# Changes to a minibinder against a C3H1-type domain-containing protein

The target was a C3H1-type domain-containing protein from Saccharomycetaceae.

Target sequence: MEGRYNMNYNTNSTSYDDRERCHFYYKVGVCRHGNKCSKKHIPPANSRSIVVLNMIAFQSDGTRMSDVDFDGYYEDVFIELCKFGKIKSFLITENGNDHLRGNVYALYDNVRSAKEARDSLNTRWYNEKPLYSDLTHIVDFNDAICRKYDVGSCDRGNECNFMHVRRPSPSLKSDLDRSQAKKWQSQGQN

Starting binder sequence: MWKPFDKEKFPEFFELMMKAKSLPPGSEEVKEVIEQMKEAKKNYEEGKEELQKVIDRLIFILLR

The two are predicted to dock like this:
Amino acid sequence: MEGRYNMNYNTNSTSYDDRERCHFYYKVGVCRHGNKCSKKHIPPANSRSIVVLNMIAFQSDGTRMSDVDFDGYYEDVFIELCKFGKIKSFLITENGNDHLRGNVYALYDNVRSAKEARDSLNTRWYNEKPLYSDLTHIVDFNDAICRKYDVGSCDRGNECNFMHVRRPSPSLKSDLDRSQAKKWQSQGQN
Amino acid sequence: MWKPFDKEKFPEFFELMMKAKSLPPGSEEVKEVIEQMKEAKKNYEEGKEELQKVIDRLIFILLR
């Protein structure tokens, strides 16, 4: 009779849990090191927030997308993501680096909506790019935003690991927020 | 423009793609599934370019 490997489970101590969690993966949902990061990237089991990686095709050469084109993408994506549930916060990042360029973030009012959005988006393309989405640990996008970039004073450029948010025109944002509020007020009518 | 992945044209590839996206990034299981996606792509006479885009994207996101 042939011998078998013995498996030793006696090393179930928690010493590997003493390794640091990746500060940026947990705060911003992404990390410049990706899967080669030496720190822990443990996806949340439950979260109200999602990221869609590199969804908006900002140019890497620093050419800024026009406000008209950006508003069009913002509206197109926001309306589609609203089909999964009520959106509490919605951001698009324009960092020059590969891990934050063109990411779309959405915070839903419940976990089911976020999971449904992640699963559905993973079956889709947008503008000929296959999408990839996952849940994030972010509970408040304000904790992930680069404050210096918002006031035009971030000097880290492409090395910054916090969100450089591209914002839509105020009138578009107001219209979309009003439209979403009306949708959810009327959901019970036939 | 929004477009669904064509799972009716590429059913075996679609199942492998969704499996890869459900696995821990960087894991040996993801590497194995991506190799299976490369083999499944060989069985289609049309659409190889689209399927290769998916493979390349997943390698970049999950294995880089």

All structures and outcomes described here were predicted by computer models, and none was tested by experiment.

## Step 1: E50->F

Binder E50, in helix 3, lay against target W125 and was changed to phenylalanine. With E50->F introduced, binding was predicted to weaken sharply. The variant could not be placed reliably on the target, so there were no new contacts to explain the loss. The starting design remained the running best.

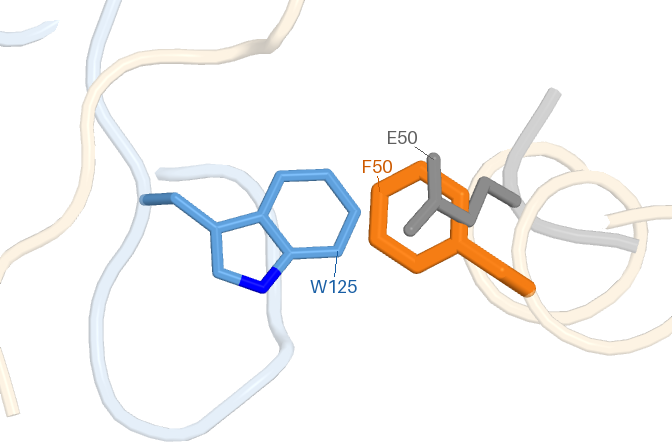
E50->F beside target W125, with the old side chain in gray, the new one in orange and the target in blue. Here and below, any dashes link polar atoms that lie close in one sampled model; a bond that most other predictions lack is treated as absent in the text.

## Step 2: I61->V

Binder I61, late in helix 3, touched target L53 and Y132, and its backbone hydrogen-bonded to target N35. Introduced into the running best, I61->V produced a predicted gain in binding and was carried forward.

Valine kept the same partners, so the contacts alone did not explain the gain. Still hydrophobic but one carbon smaller, it may have let the helix settle more comfortably.

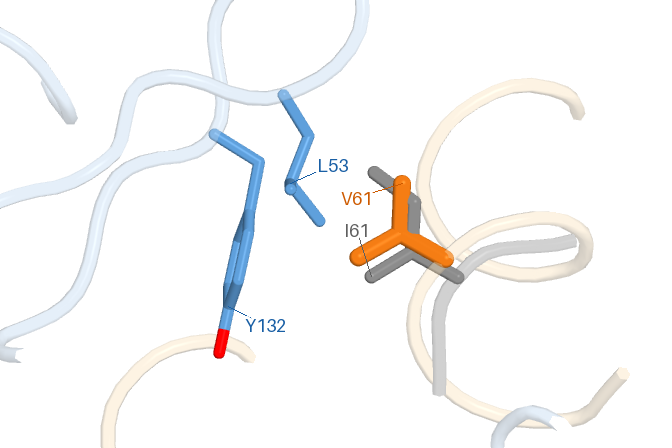
I61->V with target L53 and Y132.

## Step 3: K53->Y

Binder K53, in helix 3, rested on target W125 and formed a salt bridge with target E128. K53->Y left the binder's predicted hold far looser than that of the running best, and lysine stayed.

No dependable model of the complex emerged. Tyrosine could not have supplied a positive charge opposite E128, which may have contributed.

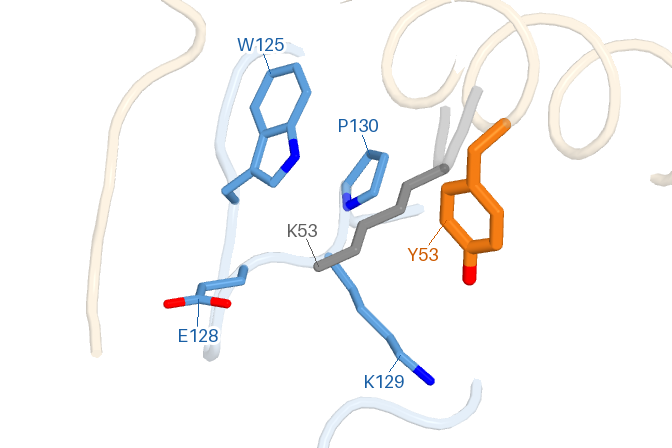
K53->Y with target W125, E128, K129 and P130.

## Step 4: K53->W

The same binder lysine, beside target W125 and E128, was next changed to tryptophan. Under K53->W, interaction was predicted to be strongly disfavoured, and the change was dropped.

Again the binder's placement was uncertain. Together, the two results suggested that this site suited a flexible, positively charged side chain better than a bulky ring, though charge and shape were not tested separately.

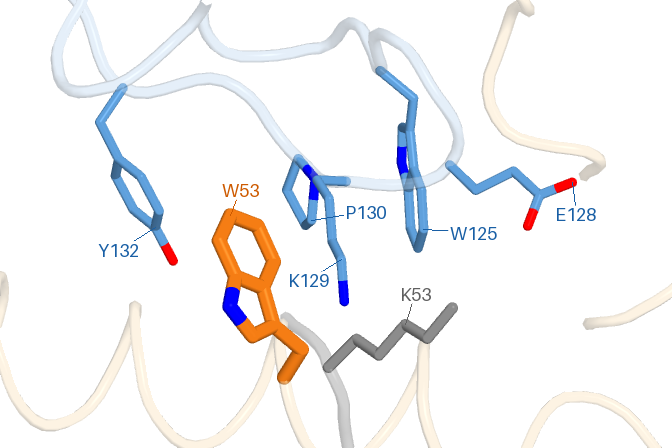
K53->W with target W125, E128, K129, P130 and Y132.

## Step 5: R57->Y

Binder R57, in helix 3, hydrogen-bonded to target N54 and the backbone of target L53, while leaning on target N54 and P130. The R57->Y variant was predicted to bind better and became the running best, with V61 retained.

Tyrosine kept the bond to L53, added one to the backbone of target Y132, and lay along target K129, P130, L131 and Y132. Its ring probably covered this stretch well while its hydroxyl satisfied backbone groups. Neighbours adjusted too: binder F60 and R64 reached target N54, and R64 also met target H99. Binder W2 lost touch with target L81, and R64 lost a backbone hydrogen bond to target N35.

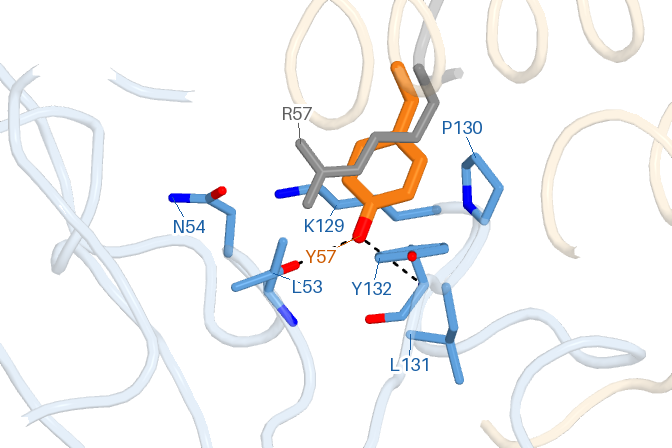
R57->Y with target L53, N54 and K129 through Y132.

## Step 6: L62->R

Binder L62, near the end of helix 3, sat against target Y132 and hydrogen-bonded through its backbone to target N35. Swapped into the running best, L62->R severely impaired predicted binding and was discarded.

Arginine kept both contacts and added a hydrogen bond to Y132. However, binder F60 and R64 both lost target N54, while R64 gained a backbone bond to N35. The long, charged side chain may have disturbed the helix end, costing more than the new bonds returned.

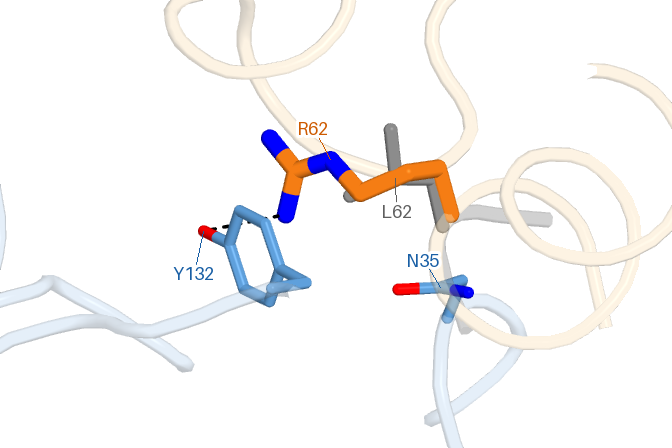
L62->R with target N35 and Y132.

## Step 7: F5->M

Binder F5, in the loop after strand 1, touched target W125 and shared a backbone hydrogen bond with target T123. When F5->M was introduced, modelled binding weakened greatly, so phenylalanine stayed.

Methionine still reached W125, but the backbone bond disappeared. Binder K53 also lost W125 and binder R64 lost target N54, despite new contacts for binder W2 and R64. The ring may have held the loop in position for backbone pairing.

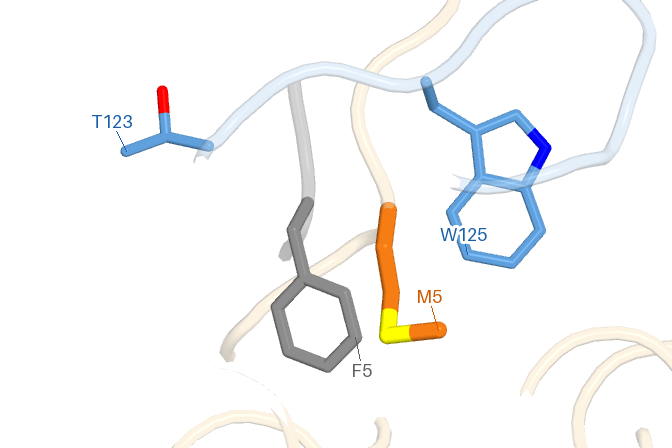
F5->M with target T123 and W125.

## Step 8: P4->E

Binder P4, in strand 1, only grazed target T123, R124 and W125. Placed in the running best, P4->E produced no appreciable difference in predicted binding and was not kept.

Glutamate hydrogen-bonded to T123 and lay against R124, forming a salt bridge. Such polar pairs must give up interactions with water, a cost that may have cancelled their benefit.

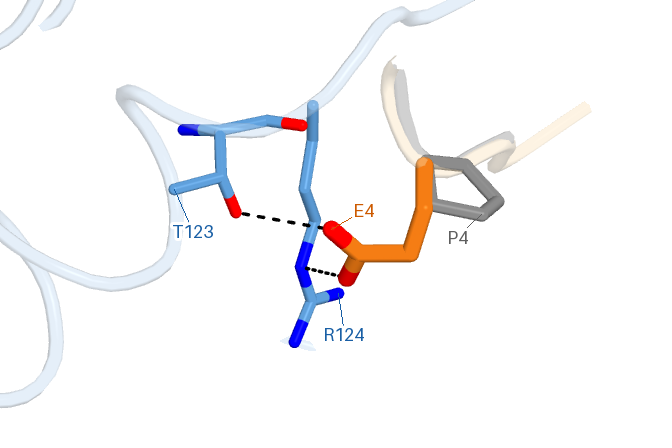
P4->E with target T123 and R124.

## Step 9: F5->K

Binder F5, with its ring on target W125 and its backbone paired with target T123, was now changed to lysine. F5->K left the computed hold on the target much looser and was rejected.

Lysine touched T123 but kept neither original interaction. Binder F14, K53 and R64 lost target T123, W125 and N54, respectively, although binder W2 and M17 gained contacts. Both replacements for F5 thus lost the backbone bond, supporting the idea that the ring organised this loop.

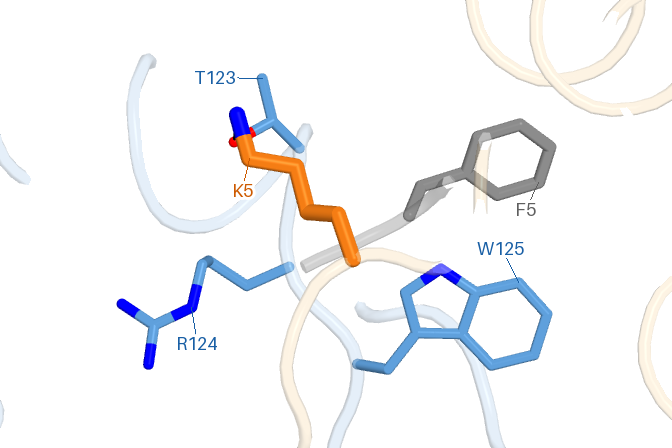
F5->K with target T123, R124 and W125.

## Step 10: W2->F

Binder W2, in strand 1, nestled among target M55, V77, E80, L121, R124 and Y126, and hydrogen-bonded to target D76. Under W2->F, the predicted interaction was essentially unaffected, and tryptophan was retained.

Phenylalanine lost the hydrogen bond, kept the other neighbours and added target L131. Filling this pocket with an aromatic ring seemed to matter more than bonding to D76.

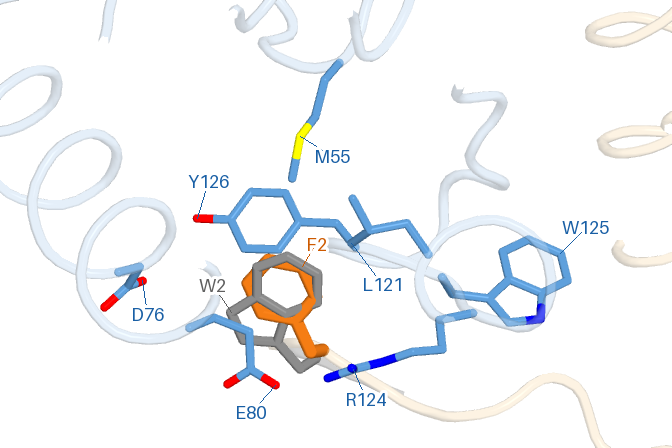
W2->F with target M55, D76, E80, L121 and R124 through Y126.

## Step 11: M1->L

Binder M1, at the amino terminus, contacted target Y73, Y126 and N127, pairing its backbone with that of N127. The M1->L variant was predicted to bind about as well and was not adopted.

Leucine reproduced these contacts, although binder Y57 lost target K129. A similarly sized hydrophobic side chain apparently did the same job.

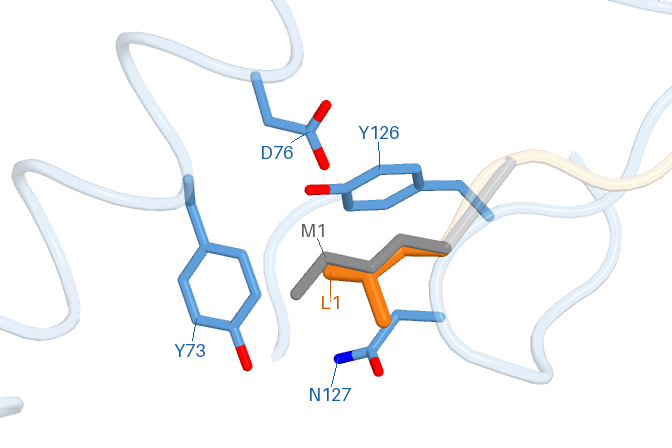
M1->L with target Y73, D76, Y126 and N127.

## Step 12: G26->Q

Binder G26, in the loop after helix 1, made only glancing contact with target N35. Swapped in, G26->Q impaired predicted binding, so glycine remained.

Glutamine rested against N35, which did not explain the loss. Glycine allows backbone angles that other residues adopt poorly, and this loop may have needed that freedom.

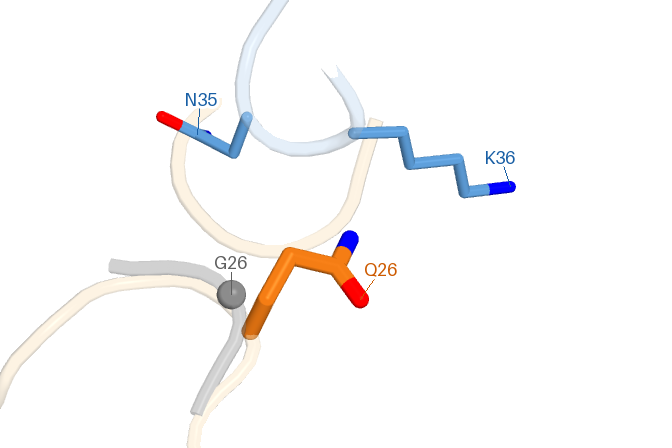
G26->Q with target N35 and K36.

## Step 13: R64->Y

Binder R64, at the carboxyl terminus, touched target H99, hydrogen-bonded to target N54 and paired backbones with target N35. Once R64->Y was introduced, binding was expected to weaken greatly, and the change was set aside.

Tyrosine preserved the backbone pairing but met target K36 instead of N54 and H99. Binder F60 also lost N54, and binder Y57 lost target K129. Arginine's reach and hydrogen-bond donors probably helped secure this end of the binder.

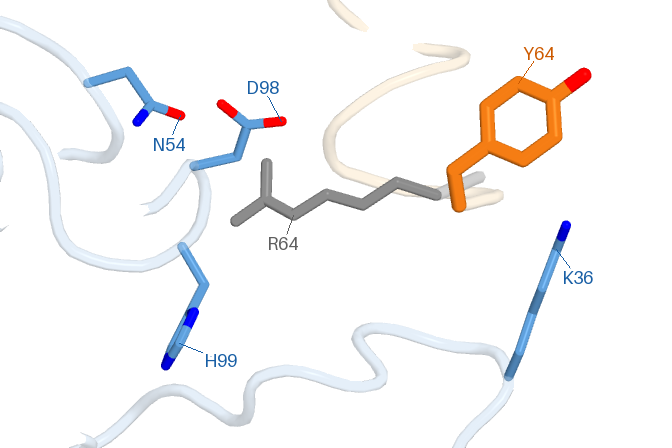
R64->Y with target K36, N54, D98 and H99.

## Step 14: P24->H

Binder P24, in the loop after helix 1, had no lasting contact with the target. Introduced into the running best, P24->H produced about the same predicted binding and was not carried forward.

Histidine hydrogen-bonded to the backbone of target H41, but at the rim of the interface, competition from water may have made that bond worth little.

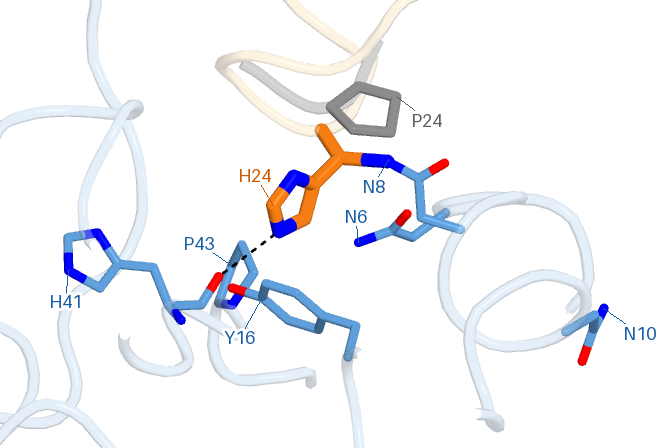
P24->H with target N6, N8, N10, Y16, H41 and P43.

## Step 15: E50->Y

Binder E50, still against target W125, was changed to tyrosine. E50->Y left the predicted hold roughly as it was, and glutamate stayed.

Tyrosine also lay against W125, so a ring could be accommodated here. Its hydroxyl may have met a need for polarity that phenylalanine could not, but E50->F was tried before V61 and Y57 were present, which clouded the comparison.

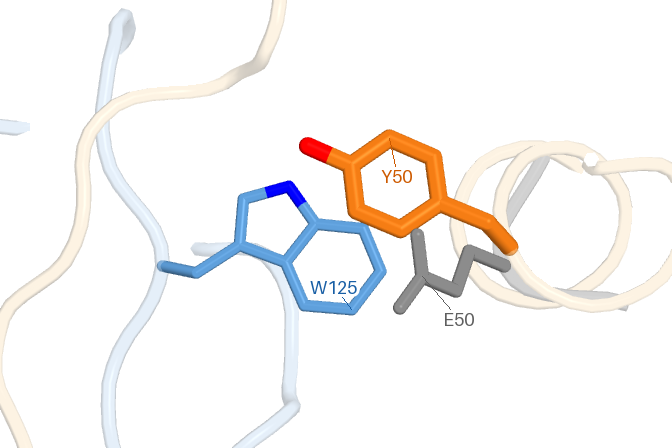
E50->Y with target W125.

## The resulting design

The overall best design carried I61->V and R57->Y. It was predicted to bind far better than the starting design, and its interface was modelled with confidence.

Final binder sequence: MWKPFDKEKFPEFFELMMKAKSLPPGSEEVKEVIEQMKEAKKNYEEGKEELQKVIDYLIFVLLR

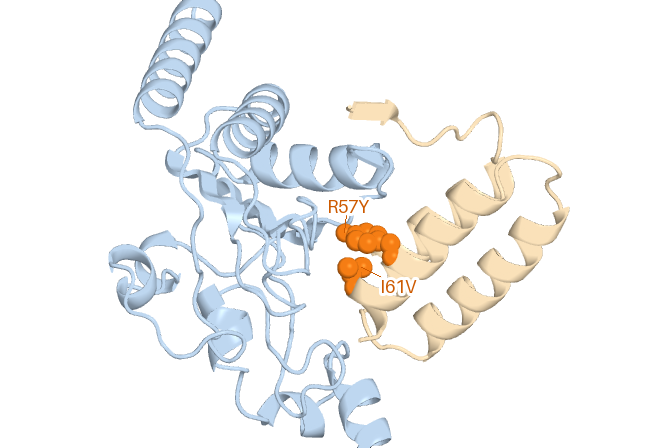
The final complex, with the target in pale blue, the binder in pale orange and the side chains from R57->Y and I61->V as orange spheres.

## What this target wanted from a binder

The predictions favoured a binder that gripped target residues 122 to 132 with its amino-terminal segment and helix 3, supported by binder F14, M18 and K21 in helix 1. Alongside backbone pairing, the amino-terminal segment was suited by hydrophobic methionine or leucine at position 1, aromatic tryptophan or phenylalanine at 2, and phenylalanine at 5.

In and beyond binder helix 3, the predictions favoured flexible lysine at 53, tyrosine at 57 for both packing and hydrogen bonding, compact valine at 61, leucine at 62, and arginine at 64 reaching target N54. Position 50 accepted glutamate or tyrosine.

They argued against methionine or lysine at binder position 5, glutamine at 26, phenylalanine at 50, large rings at 53, arginine at 62 and tyrosine at 64. Extra polar contacts from positions 4 and 24 brought no clear benefit, whereas both predicted gains came from side chains facing target L53 and Y132.